Target, a RidA family protein from Paracoccaceae: MGPAPLSPAVVIEDFVYLSGQVGIDPATGKIVEGGIEEQTRQTMENIKALLAAEGLTPDHVVKSLCFITDVANFTAMNGVYKTYFADPKPARSTVGIVLADPTLLVEIEVIAHRRAA

Starting design, an 83-residue minibinder: GKKIEIAEYPSGNRVYVVVQPPQIIDGKKVARVALAVYDKDNKIQYAGLLSVPYKDYEDDEEAKKELKKIAEKKWPEVLKKYQ

The site centres on a target helix carrying Glu45, Lys48, Ala49, Leu50, Ala52, Ala53 and Glu54. Around it lie Pro8, Pro26, Ala27, Leu56 and Thr57 in loops, and Ala9 in a strand. All structures and binding outcomes here are computed, not measured.

Each step changes the parent, meaning the best binder so far, and is compared with it.

## Step 1: position 18

Is predicted binding enhanced by Val18Tyr? No, it is greatly diminished. Val18, on the binder's second strand, rests against target Ala52 and Ala53. The variant finds no reliable pose, perhaps because a ring is too bulky so near the helix.

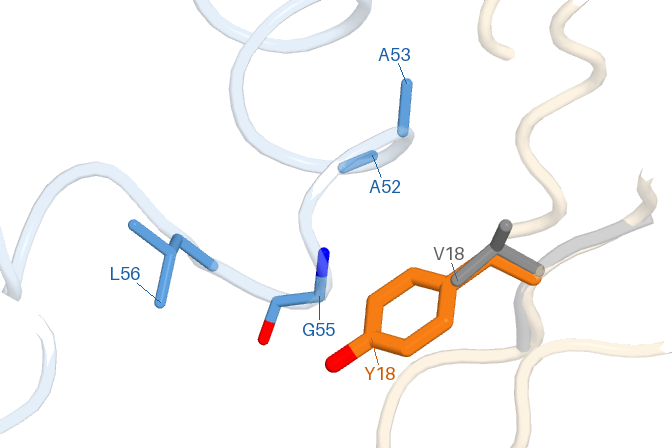
Val18Tyr overlaid on the parent's pose near target Ala52 and Ala53, with the old side chain gray, the new one orange and target residues blue. Throughout, dashed lines are the polar contacts of just the one model drawn; the text counts only contacts that most of the models share.

## Step 2: positions 20, 23, 34 and 44

Should we expect Gln20Tyr, Gln23Arg, Ala34Leu and Ile44Met to boost binding? No, expect a steep decline. In the parent, Gln20 and Ala34 touch target Ala52, Ile44 meets target Pro8 and Leu50, and Gln23 has no steady partner. The variant cannot be placed confidently, and no single change can be blamed.

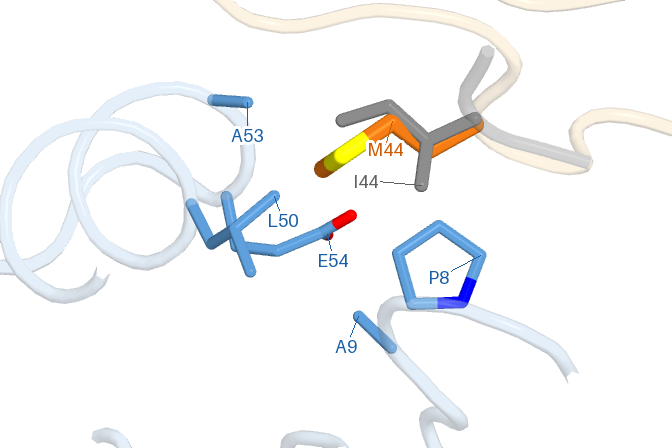
Ile44Met near target Pro8, Leu50 and Ala53.

## Step 3: position 48

Suppose Gly48Pro were present. Would this be a poorer binder? Yes, a far poorer one in the model, with no dependable pose. Gly48 only grazes target Ala49. Proline lacks a backbone NH and may disrupt the binder's fifth strand here.

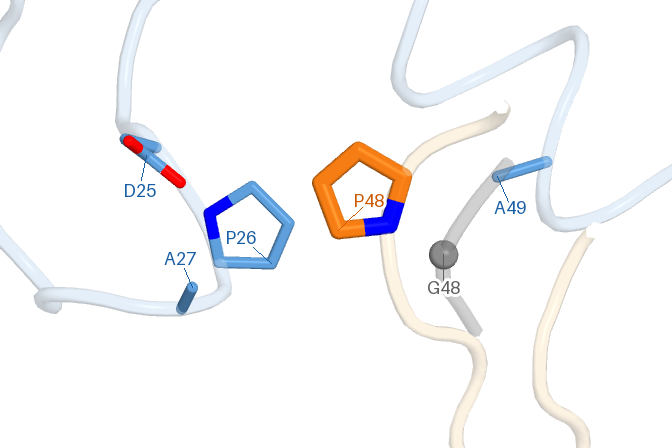
Gly48Pro overlaid on the parent's pose near target Pro26, Ala27 and Ala49.

## Step 4: position 43

Is Lys43Leu affinity-enhancing, affinity-reducing or affinity-neutral? It is predicted to be strongly affinity-reducing. From a binder loop, Lys43 hydrogen-bonds to the backbone of target Leu6 and leans on target Ser7. Leucine's side chain cannot make such a bond, which may be why the pose becomes uncertain.

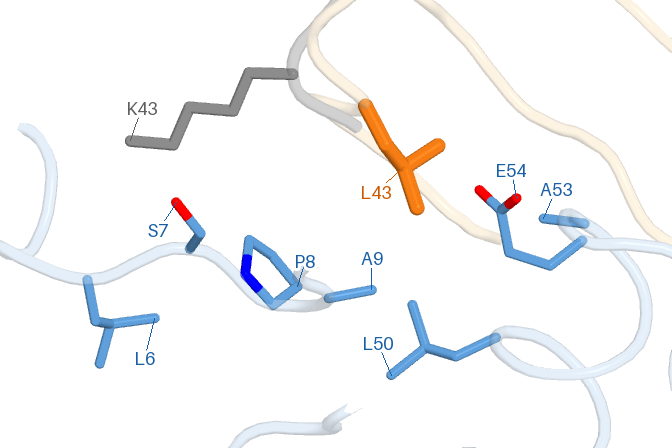
Lys43Leu overlaid on the parent's pose near target Leu6, Ser7 and Pro8.

## Step 5: positions 34, 38, 44 and 49

Do Ala34Tyr, Tyr38Arg, Ile44Leu and Leu49Lys strengthen binding? No, predicted binding gets much weaker. All four original residues touch the target helix, with binder Leu49 lying across target Lys48, Ala49 and Ala52. No convincing pose remains. Crowding at 34 or charge repulsion at 49 could contribute, but neither is isolated.

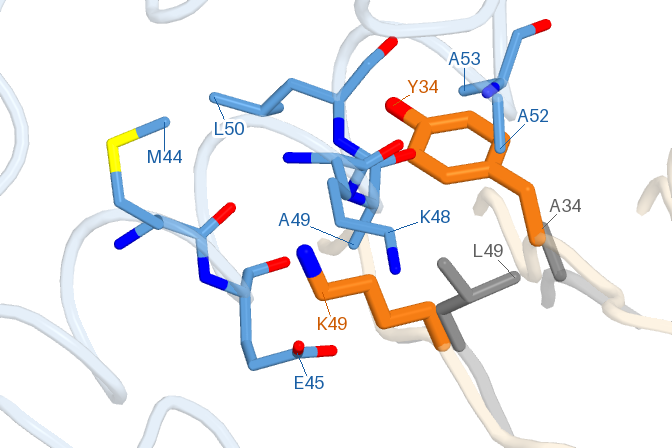
Leu49Lys and Ala34Tyr overlaid on the parent's pose near target Lys48, Ala49 and Ala52.

## Step 6: position 20

Is Gln20Glu harmful or helpful to the complex? Harmful, by the prediction, and the pose is uncertain. Gln20, in a binder loop, hydrogen-bonds to the backbone of target Leu56. Glutamate is similar in shape but charged, and lacks the amide donor that this bond probably needs.

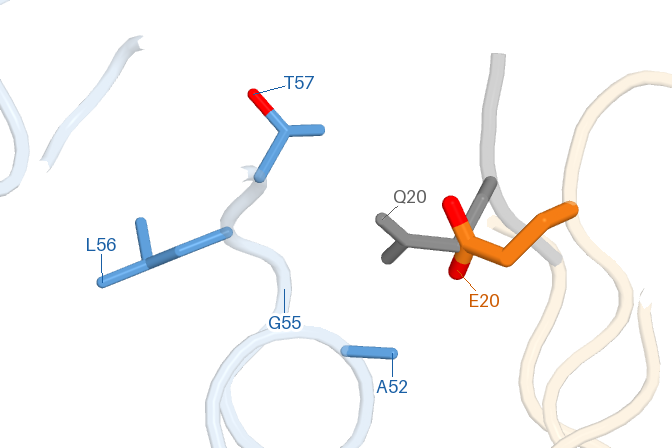
Gln20Glu near target Ala52, Leu56 and Thr57.

## Step 7: position 46

Is computed binding enhanced by Tyr46Arg? No, it is sharply diminished, with no trustworthy pose. Tyr46, on the binder's fifth strand, lies against target Pro26. Aromatic rings stack well on proline, and a flexible, charged chain is probably a poor substitute.

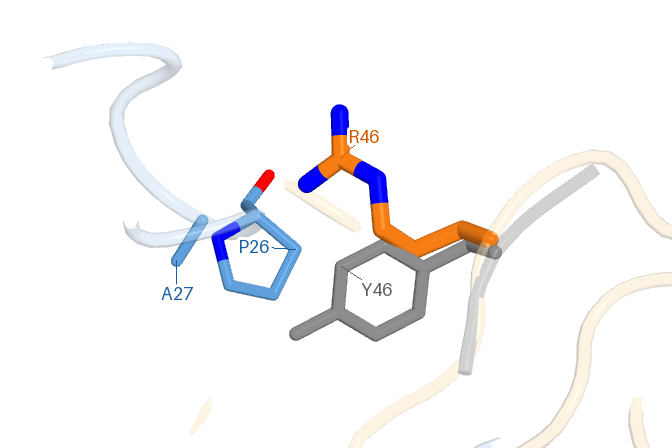
Tyr46Arg overlaid on the parent's pose near target Pro26 and Ala27.

## Step 8: positions 37 and 46

Should we expect Val37Ile with Tyr46Phe to boost binding? Yes, a boost is predicted. Phe46 keeps the contact with target Pro26 and adds target Ala27, a nonpolar pair that plausibly suits a ring without a hydroxyl. Position 37 has no steady target contact either way, though it could act indirectly. Both changes carry forward.

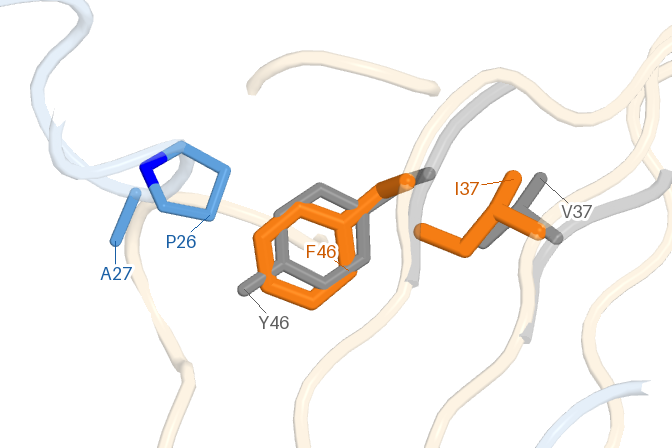
Tyr46Phe and Val37Ile, with target Pro26 and Ala27.

## Step 9: position 32

Suppose Arg32Glu were present. Would this be a poorer binder? No, it is predicted to be better. Arg32, on the binder's fourth strand, began with a salt bridge to target Glu45, but in this parent shows only an unfavorable closeness to target Lys48. Glu32 forms a salt bridge with that lysine, apparently outweighing binder Ala34's lost contact with target Ala52. This becomes the parent.

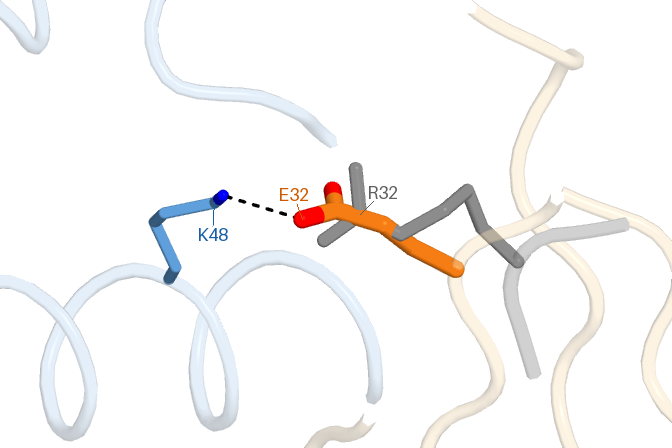
Arg32Glu beside target Lys48.

## Step 10: position 75

Is Trp75Tyr affinity-enhancing, affinity-reducing or affinity-neutral? Roughly neutral, in the model. Trp75, in a binder loop, merely brushes target Ala27, whereas tyrosine settles against both that residue and Pro26. Binder Phe46 and Val78 lose their contacts with Ala27, however, so gains and losses may cancel. The parent stays.

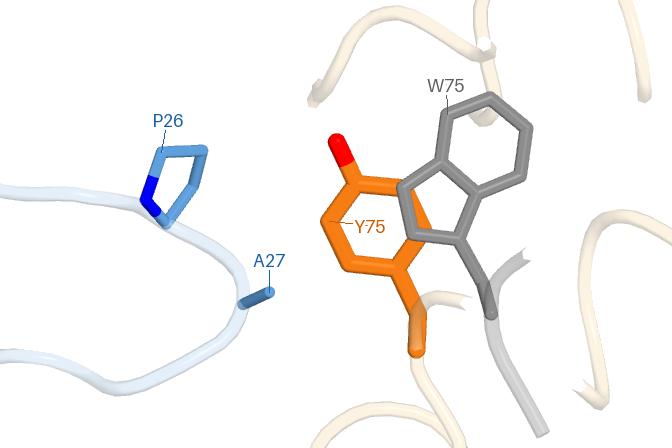
Trp75Tyr beside target Pro26 and Ala27.

## Step 11: positions 18 and 46

Do Val18Phe and Phe46Tyr strengthen binding? No, modelled binding gets far weaker, and no pose is reliable. Val18 touches target Ala52, while Phe46 covers target Pro26 and Ala27. The starting design docks with Tyr46, so suspicion falls on the ring at 18, echoing step 1.

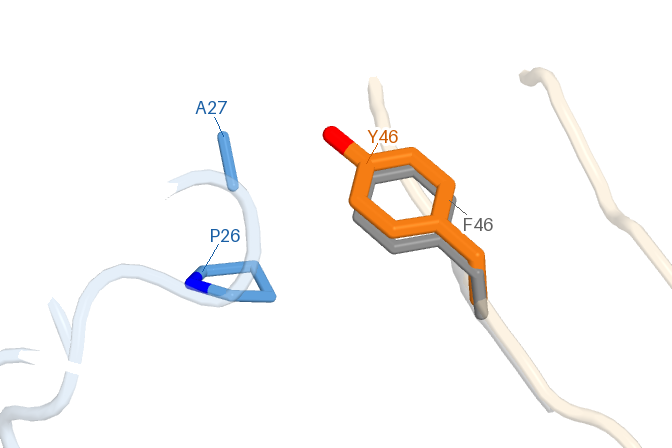
Phe46Tyr near target Pro26 and Ala27.

## Step 12: position 18

Is Val18Leu harmful or helpful to the complex? It is predicted to be harmful. Leucine reaches target Ala53 as well as Ala52, and binder Ala34 and Lys43 gain contacts too, so contacts do not explain the decline. Leucine may suit the strand less well than valine.

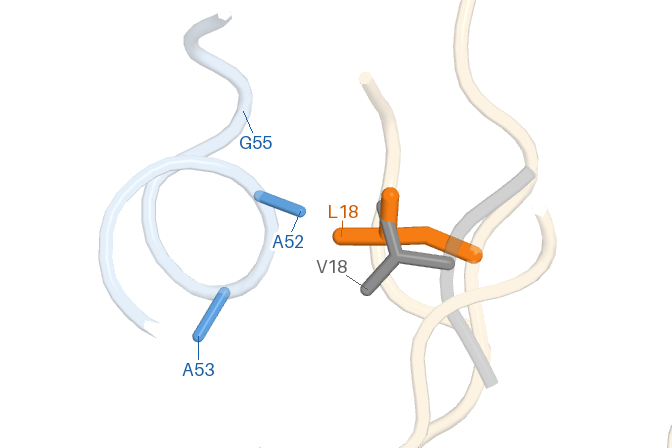
Val18Leu beside target Ala52 and Ala53.

## Step 13: position 48

Is predicted binding enhanced by Gly48Leu? No, it is diminished. Where glycine skims target Ala49, leucine reaches target Pro26 and Ala27, while binder Phe46 loses Ala27. Together with the proline result, this suggests that glycine fits best among the residues tried.

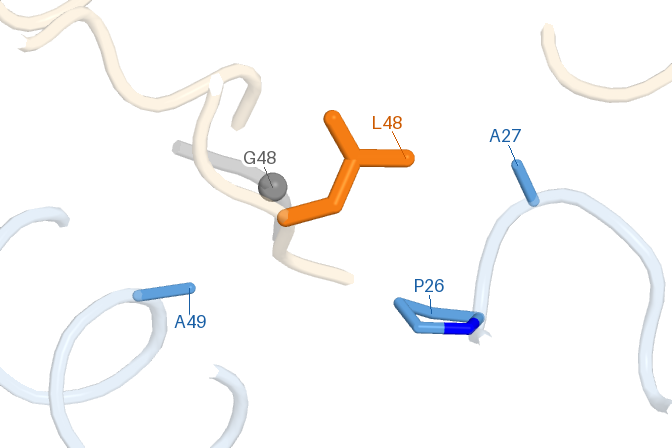
Gly48Leu near target Pro26, Ala27 and Ala49.

## Step 14: positions 31, 38, 44 and 75

Should we expect Ala31Leu, Tyr38Arg, Ile44Leu and Trp75Tyr to boost binding? Yes, the model expects a boost. Arg38, on the fourth strand, keeps tyrosine's hydrogen bond to the backbone of target Ala53 and turns the one to target Glu54 into a salt bridge. Position 44 shifts from target Leu50 to Ala53, Tyr75 covers target Pro26 and Ala27, and position 31 still has no steady partner.

The salt bridge is a plausible cause, but it is not isolated, and Tyr38Arg and Ile44Leu were also in step 5's losing set. All four changes carry forward.

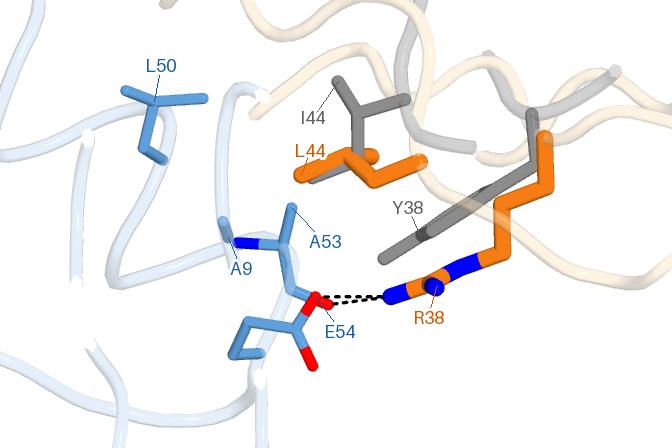
Ile44Leu and Tyr38Arg near target Leu50, Ala53 and Glu54.

## Step 15: positions 49 and 78

Suppose Leu49Arg and Val78Leu were present. Would this be a poorer binder? Yes, much poorer by prediction. Arg49 retains leucine's contacts with target Glu45, Lys48 and Ala49 and forms a salt bridge with Glu45, but brings positive charge near Lys48. Position 78, in a binder helix, hardly meets the target either way. Repulsion may contribute, though the changes are not separated.

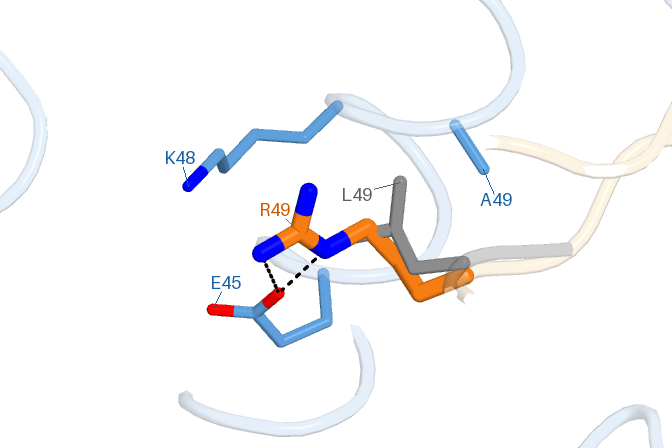
Leu49Arg beside target Glu45, Lys48 and Ala49.

## Step 16: positions 47 and 75

Are Ala47Tyr and Tyr75Trp together affinity-enhancing, affinity-reducing or affinity-neutral? The prediction is affinity-reducing. Tyr47 keeps alanine's contacts with target Ala49 and Leu50, adds target Pro8 and hydrogen-bonds to target Gln21. But Trp75 gives up target Pro26, and binder Ala36 loses target Ala53. The swap at 75 was neutral earlier, hinting that the ring at 47 disturbs the fit.

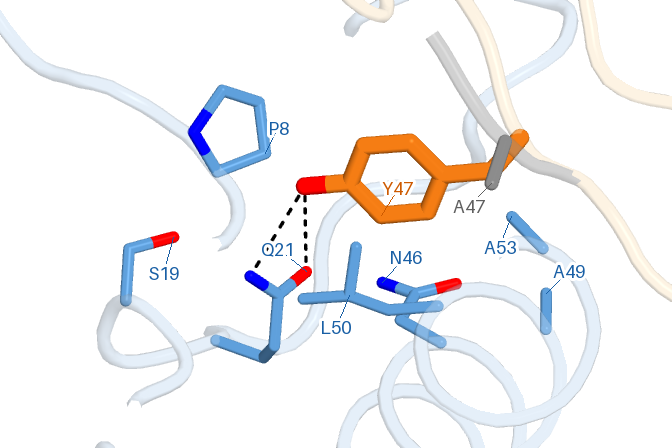
Ala47Tyr near target Pro8, Gln21, Ala49 and Leu50.

## What this target wants

The best design comes from step 14: GKKIEIAEYPSGNRVYVVVQPPQIIDGKKVLEVALAIRDKDNKLQFAGLLSVPYKDYEDDEEAKKELKKIAEKKYPEVLKKYQ

It carries Ala31Leu, Arg32Glu, Val37Ile, Tyr38Arg, Ile44Leu, Tyr46Phe and Trp75Tyr. It is predicted to bind far better than the start, with a confidently modelled interface.

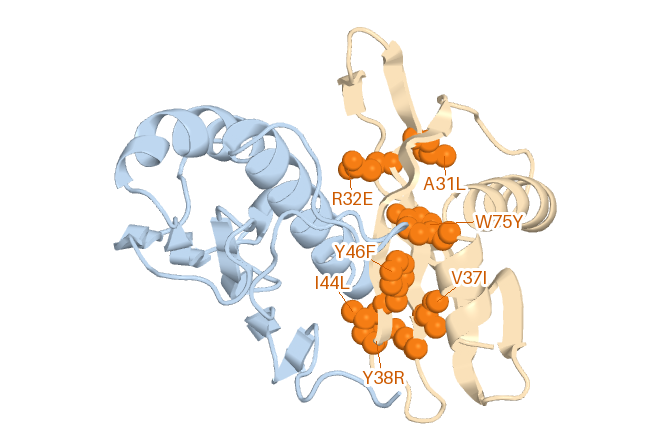
The final complex, with the target pale blue, the binder pale orange and side chains that differ from the start as orange spheres.

The predictions favor compact, nonpolar binder residues against the alanine-rich target helix: Ala36, Leu44, Ala47 and Leu49, with Val18 and Gly48 kept small. They favor complementary charges at its edges, with binder Glu32 facing target Lys48 and binder Arg38 facing target Glu54. Binder Gln20 supplies a hydrogen bond to the backbone of target Leu56, and the rings of binder Phe46 and Tyr75 cover target Pro26 and Ala27.

The predictions argue against larger side chains at binder position 18, proline or leucine at 48, glutamate at 20, leucine at 43 and arginine at 46. Less certainly, since they appear only in combinations, they disfavor bulk at 34 or 47 and positive charge at 49.